# Designing a minibinder for translation initiation factor IF-1

The target is bacterial translation initiation factor IF-1.

Target sequence: MSRDDLIQLDGTVVEVLTDGNFKVETDTGQALLARLAGKLRKFRIRVILGDRVTVGVSPYDPSHGLILHRHREDNRGPAGPPPRRGNRR

Starting binder sequence: GEEEEEEEEEIRRALRVWFRQLLMFYRQVLKLRRKGNKRGARRLKRQFDRFIATLKRTRIFRLFRRRSGRRSRRAFDNATREVERAFRRALQ

In silico complex, binder last:
């Protein structure tokens, strides 16, 4: 899987779909459909609603892509920390 | 030849996407500036810089730089500079 042919955009998971897809809204307001990259699946990285992610998208069509990286929350933001630190640390 | 026409169409298709992305960054930074949200603008600037850096590594962008006419390259560079100016204003 060549990462050199993907543009990277950041966004938030706004919907988790039943077919292993995620709806991501980029920080510029664009919605796209993404799947976990094989590396994240291999390491059993779970992505849930509200997670911050980097997606790699085609330079020809940014409406579909791969979640390349799940961000950790910086400083716990205004929503506050979860009761336990799960997969977001 | 036929290969050259396919490359030109490929580049045109990609350029439309890239200009759209530049426009989306432009609109968002103007919104953040209106709100006075400098922290959001700094975060978006890092994302913009990564978008540009990763775009420049793609095969199709390299093809664009080699094969496009000067006018197309200048138009893309000018649009990028407009977005960068908007960030500078938002971060003042």
């Amino acid at each position: 899987m060549s990462r050199d042919d993907l543009i990277q955009l950041d966004g938030t998971v706004v919907e988790v779909l039943t077919d292993g897809n995620f709806k991501v809204e980029t920080d510029t307001g664009q919605a796209l459909l993404a799947r976990l990259a094989g590396k994240l699946r291999k390491f059993r990285i779970r992505v849930i609603l509200g997670d911050r992610v980097t997606v790699g998208v085609s330079p020809y069509d940014p409406s579909h892509g791969l979640i390349l990286h799940r961000h950790r929350e910086d400083n716990r933001g205004p929503a506050g920390p979860p009761p336990r630190r799960g997969n977001r640390r | 030849g036929e290969e050259e026409e396919e490359e030109e169409e490929e580049i045109r298709r990609a350029l439309r996407v890239w200009f759209r992305q530049l426009l989306m960054f432009y609109r968002q930074v103007l919104k953040l500036r209106r709100k006075g949200n400098k922290r959001g603008a700094r975060r978006l600037k890092r994302q913009f810089d990564r978008f540009i850096a990763t775009l420049k590594r793609t095969r199709i962008f390299r093809l664009f730089r080699r094969r496009s006419g000067r006018r197309s390259r200048r138009a893309f560079d000018n649009a990028t500079r407009e977005v960068e100016r908007a960030f500078r204003r938002a971060l003042q």

Nothing here rests on binding measurements; every structure and outcome is a prediction.

## Step 1: I60V

The template, meaning the best design so far, is initially the starting binder. Its I60, in helix 3, rests against target P59 and Y60. Is the binder predicted to bind better with I60V?

No, far worse, and the model cannot place it reliably. Valine is one carbon shorter than isoleucine and may fit poorly against the two rings.

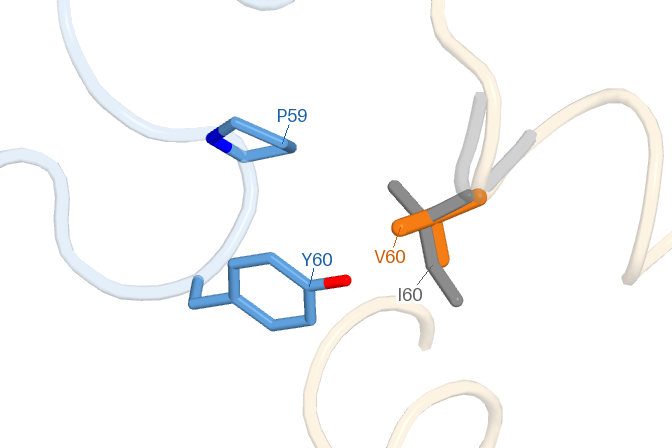
I60V overlaid on the template's pose near target P59 and Y60, with the old side chain gray, the new one orange and target residues blue. Each close-up shows one of several predicted models, with close polar atoms joined by dashes; the text counts only contacts that most of the models share.

## Step 2: L44H

Binder L44, in helix 2, only grazes target D27 and T28. If the binder carried L44H, would its predicted binding get stronger?

No, it would weaken sharply. Histidine settles against target D27, while binder W18 loses its packing with target P59. These changes hardly explain so large a drop; perhaps leucine supports the binder's own fold.

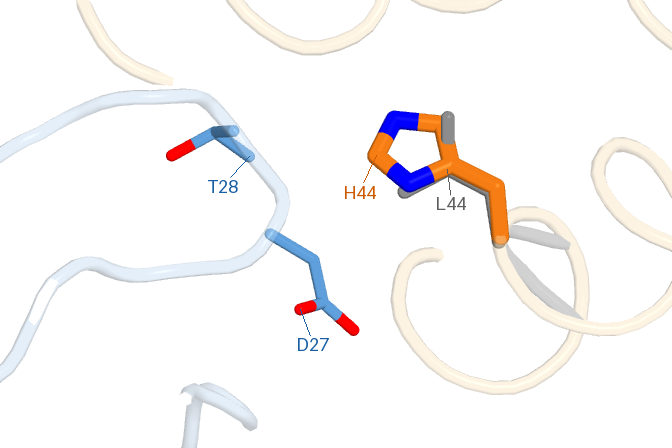
L44H beside target D27 and T28.

## Step 3: Q21L+I60K

Binder Q21, in helix 1, hydrogen-bonds to target Q30, and binder I60 lies against target P59 and Y60. Is predicted binding lower or higher after Q21L+I60K?

Much lower, with no dependable binding mode. Leucine cannot make the side-chain hydrogen bond, and lysine brings a charge to a hydrophobic contact. Either could be responsible.

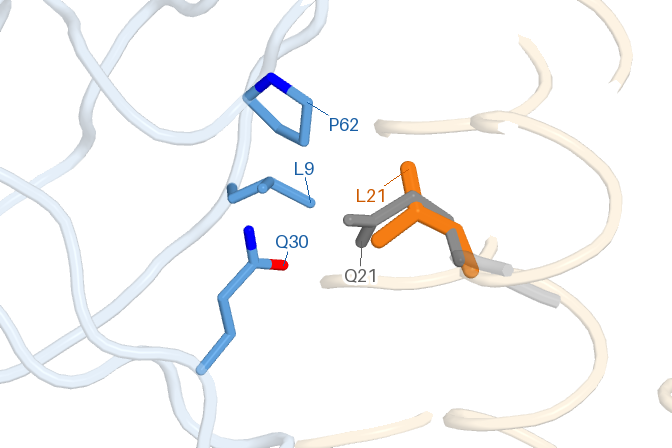
Q21L overlaid on the template's pose near target L9, Q30 and P62.

## Step 4: Q28Y+I60A

Binder Q28, in helix 1, leans on target T28, while binder I60 meets target P59 and Y60. Suppose we need a binder at least as good as the template. Is Q28Y+I60A expected to clear that bar?

No, it falls far short, and its placement is uncertain. Alanine removes most of a side chain already sensitive to shortening, although the bulky tyrosine may also do harm.

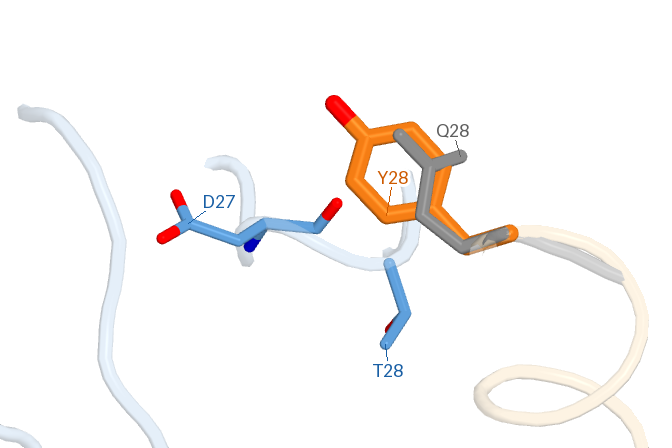
Q28Y overlaid on the template's pose near target D27 and T28.

## Step 5: I60L

Binder I60 again supplies the contact with target P59 and Y60. Is its isomer, in I60L, good or bad for predicted binding?

Very bad: no trustworthy complex emerges. Leucine keeps the size but moves the branch, whereas valine keeps the branch and loses size. Together they suggest that the site needs isoleucine's particular shape.

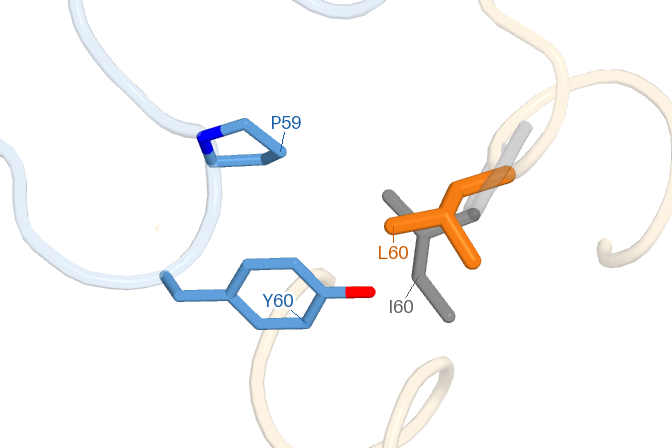
I60L beside target P59 and Y60.

## Step 6: W18F+M24G

In helix 1, binder W18 sits against target P59 and hydrogen-bonds to its backbone, and binder M24 touches target T28 and Q30. Does the modelled binder bind better with W18F+M24G?

Yes, better, and this becomes the template. F18 keeps the proline contact without the hydrogen bond, and G24 just brushes target T28. Binder A14 and V17 lose contact with target Y60. Less bulk may let the helix seat more comfortably, but neither substitution can be credited alone.

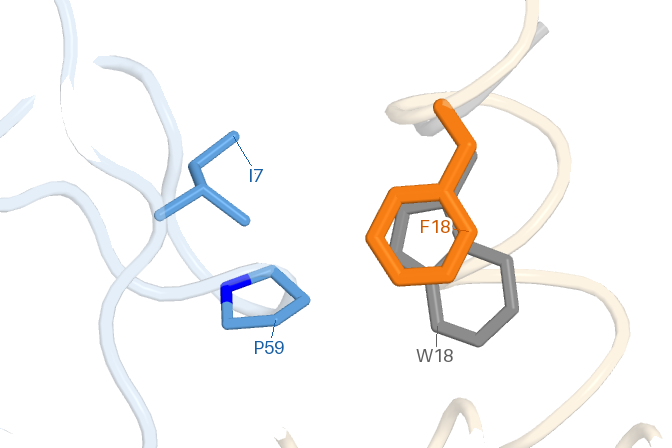
W18F beside target I7 and P59.

## Step 7: T54I+T58N

Binder T54, in helix 2, contacts target I7 and Q8 and hydrogen-bonds to the Q8 backbone. Binder T58, in the following loop, touches target D5. Would T54I+T58N strengthen predicted binding?

No, it would weaken it. I54 retains only the Q8 packing, while N58 hydrogen-bonds to the target D5 backbone. Binder R59 loses its backbone hydrogen bond to D5, and binder F25 and F51 leave target L9. Losing the hydroxyl that secures the target's strand is a plausible cause, though the two effects cannot be separated.

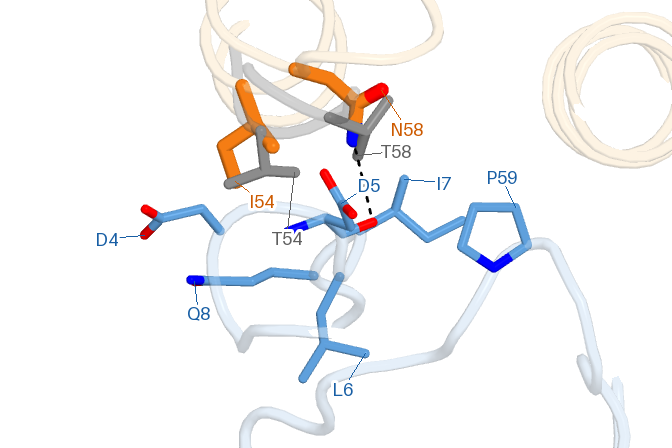
T54I+T58N beside target D4, D5, L6, I7, Q8 and P59.

## Step 8: F25K

Binder F25, in helix 1, covers target L9 and T28. Does predicted binding end up lower or higher after F25K?

Far lower, and the model finds no convincing way to dock the variant. A flexible, charged lysine is probably a poor replacement for a nonpolar ring against leucine.

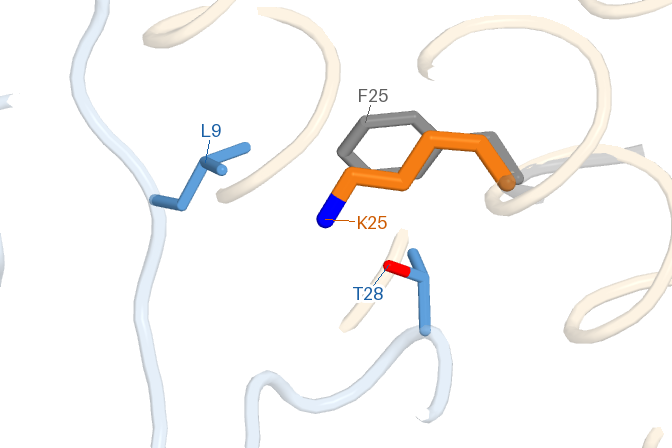
F25K overlaid on the template's pose near target L9 and T28.

## Step 9: T58S

The binder's loop residue T58 rests on target D5. Is T58S predicted to be at least as good as the template?

No, it misses by a wide margin, with its position on the target unresolved. Serine keeps the hydroxyl but drops the methyl, which may help with packing or loop shape. Asparagine also lacks that methyl, but its backbone hydrogen bond in step 7 may partly compensate.

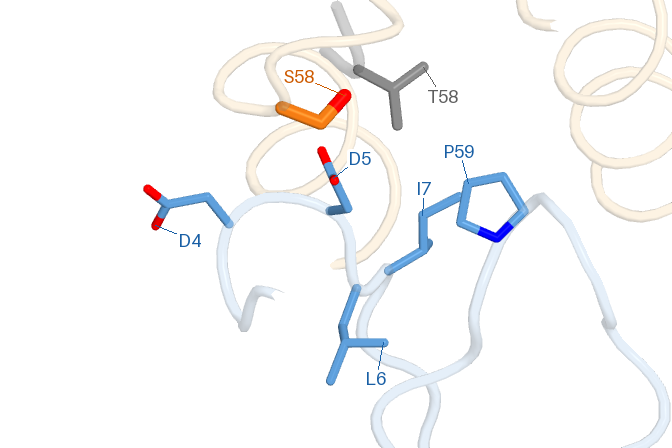
T58S beside target D4, D5, L6, I7 and P59.

## Step 10: E10I+L55I

Binder E10, in helix 1, both packs against and hydrogen-bonds to target Y60. Binder L55, in helix 2, contacts target I7. Good or bad for computed binding: E10I+L55I?

Decidedly bad. I10 touches Y60 without the hydrogen bond, and I55 scarcely reaches I7. Binder R59 and I60 lose their hold on target Y60, and binder R50 leaves target Q8. Binder Q21 gains packing with target L9 and a hydrogen bond to target T28, apparently too little to offset this. Either substitution could drive the loss.

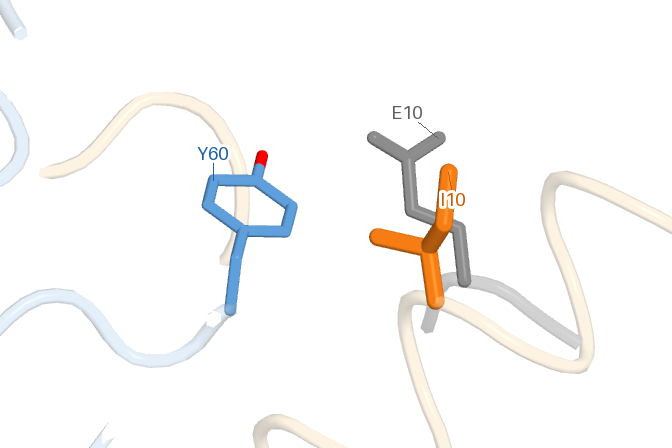
E10I beside target Y60.

## Step 11: Q47M

Binder Q47, in helix 2, lies against target D10 and D27 and hydrogen-bonds to D27. Is binding predicted to be better with Q47M?

Yes, better, and the template takes on M47. Methionine gives up the hydrogen bond but still touches both aspartates and also reaches target L9. Binder A14 and V17 regain target Y60, and binder Q28 rests on target T28. The extra nonpolar packing may outweigh a dispensable hydrogen bond.

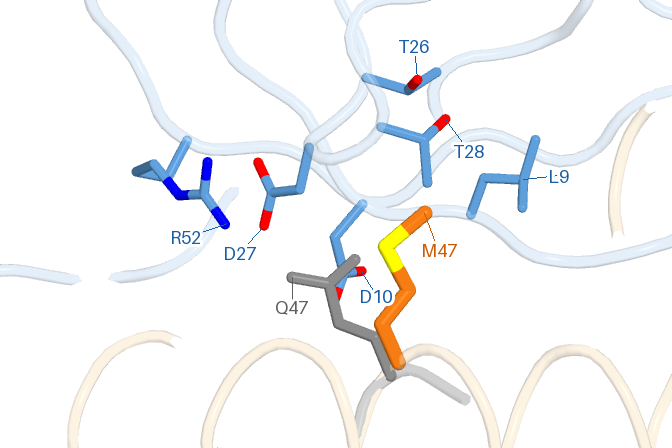
Q47M beside target L9, D10, T26, D27, T28 and R52.

## Step 12: L23G

Binder L23, in helix 1, makes no lasting contact with the target. If the binder carried L23G, would predicted binding get stronger?

No, it would weaken greatly. Glycine makes no lasting contact either, and binder Q28 slips off target T28. The cause is probably indirect: glycine favors helices poorly and, right beside G24, may loosen the helix that presents binder F25.

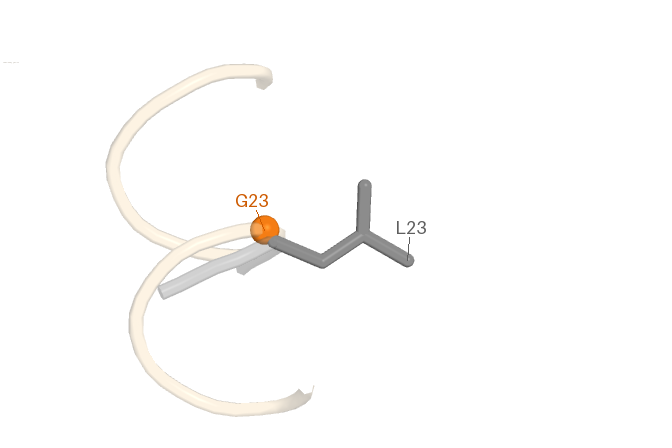
L23G, with no target residue near enough to be drawn.

## Step 13: F25Y

The ring of binder F25 spans target L9 and T28. Is computed binding lower or higher after F25Y?

Much lower. Tyrosine keeps the T28 contact but loses L9. As with lysine, a polar group seems unwelcome here, even when the aromatic ring remains.

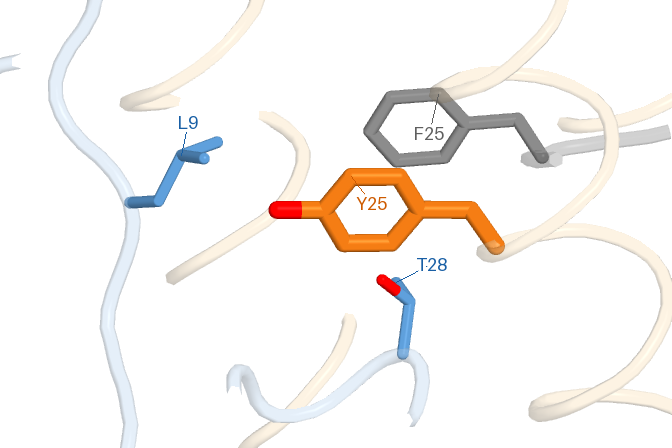
F25Y beside target L9 and T28.

## Step 14: V17M

Binder V17, in helix 1, nestles against target P59, Y60 and P62. If the template sets the bar, is V17M expected to clear it?

No, it falls short. Methionine keeps both prolines and reaches target I7, but loses Y60. Binder A14 also leaves target Y60, and binder Q28 leaves target T28. The longer side chain may nudge the helix out of position.

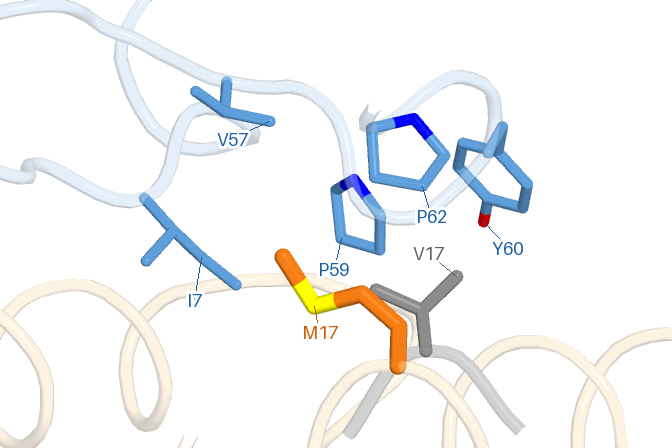
V17M beside target I7, V57, P59, Y60 and P62.

## Step 15: Q28K+F51H

Binder Q28 touches target T28, and binder F51, in helix 2, sits on target I7 and L9. Is Q28K+F51H good or bad for predicted binding?

Very bad, leaving no reliable bound structure. A polar histidine likely suits the two aliphatic residues poorly, though the lysine may share the blame.

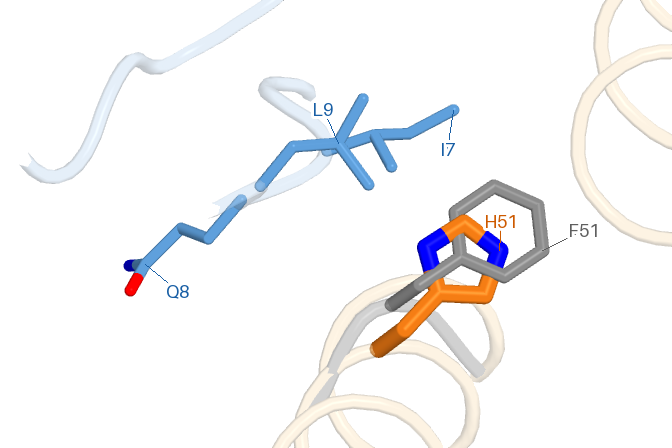
F51H beside target I7, Q8 and L9.

## Step 16: R13V

Binder R13, in helix 1, lies along target Y60. Does the model have the binder binding better with R13V?

No, about the same, so the template keeps R13. Valine also touches Y60, suggesting that this contact needs neither arginine's charge nor its length.

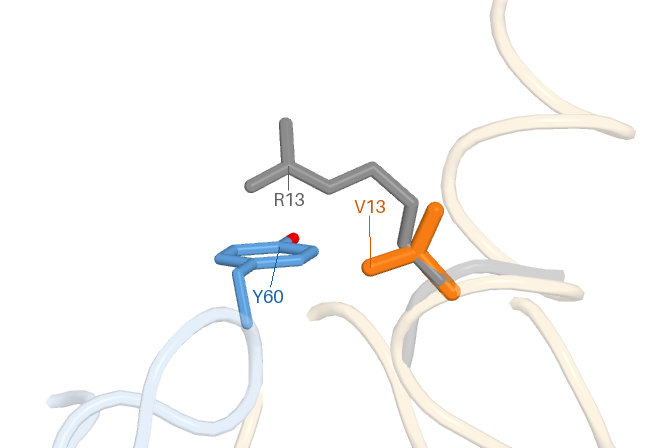
R13V beside target Y60.

## Step 17: M47S

Binder M47 contacts target L9, D10 and D27. Would M47S make predicted binding stronger?

Yes, it would, and this variant becomes the template. Serine gives up L9 and D27 but stays against D10 and hydrogen-bonds to its backbone. Binder Q21 gains packing with target L9 and a hydrogen bond to target T28, and binder R20 meets target Q30, while binder A14 and V17 lose target Y60. Methionine and serine seem to improve on glutamine by different routes, one through packing and the other by securing the strand's backbone.

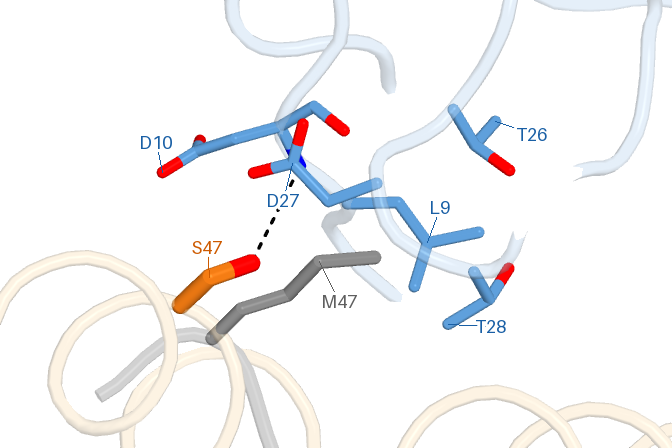
M47S beside target L9, D10, T26, D27 and T28.

## Step 18: Q28M

Binder Q28 rests against target T28. Is predicted binding lower or higher after Q28M?

Neither; it is essentially the same, and the template keeps Q28. Methionine preserves the contact, although binder Q21 loses its hydrogen bond to target T28. The amide at position 28 appears unnecessary.

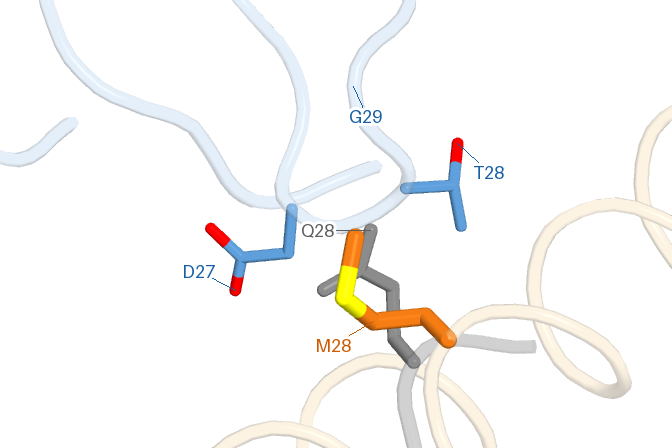
Q28M beside target D27, T28 and G29.

## The resulting design

The best design is the template from step 17, carrying W18F+M24G+Q47S relative to the start. It is predicted to bind far better than the starting binder, and its interface is modelled with confidence.

Final binder sequence: GEEEEEEEEEIRRALRVFFRQLLGFYRQVLKLRRKGNKRGARRLKRSFDRFIATLKRTRIFRLFRRRSGRRSRRAFDNATREVERAFRRALQ

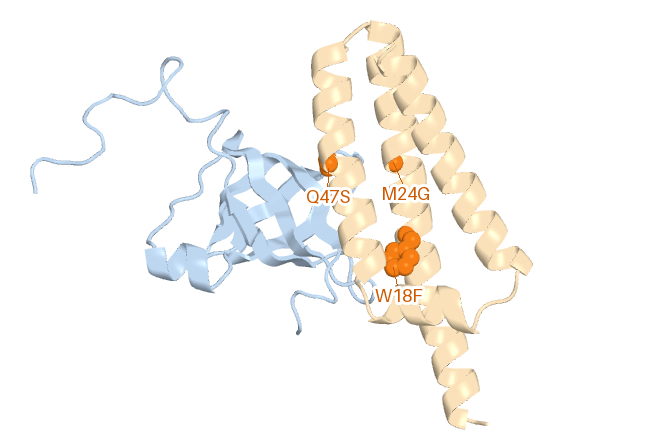
The whole final complex, with the target pale blue, the binder pale orange and side chains that differ from the start as orange spheres.

## What this target wants from a binder

The predictions favor nonpolar cover for target I7 and L9, supplied by binder F25, F51 and L55. Position 25 prefers phenylalanine to lysine or tyrosine; the evidence for the other two comes from paired substitutions. Along the same strand, they favor small hydroxyl side chains, with binder S47 and T54 hydrogen-bonding to the backbone of target D10 and Q8. Binder T58 against target D5 is preferred to serine.

At the target's P59, Y60 and P62 loop, the predictions favor closely fitted hydrophobic groups: isoleucine at binder position 60, compact valine at 17, and phenylalanine at 18, tested only alongside G24. Binder E10 and R59 add hydrogen bonds to target Y60, while binder Q21 bonds to target T28 and Q30.

Binder positions 13 and 28 each tolerate a nonpolar replacement without predicted gain. The changes to avoid are polar groups at 25, reshaping I60, lengthening V17, and replacing L23 with glycine or L44 with histidine, even though those leucines make little or no contact with the target.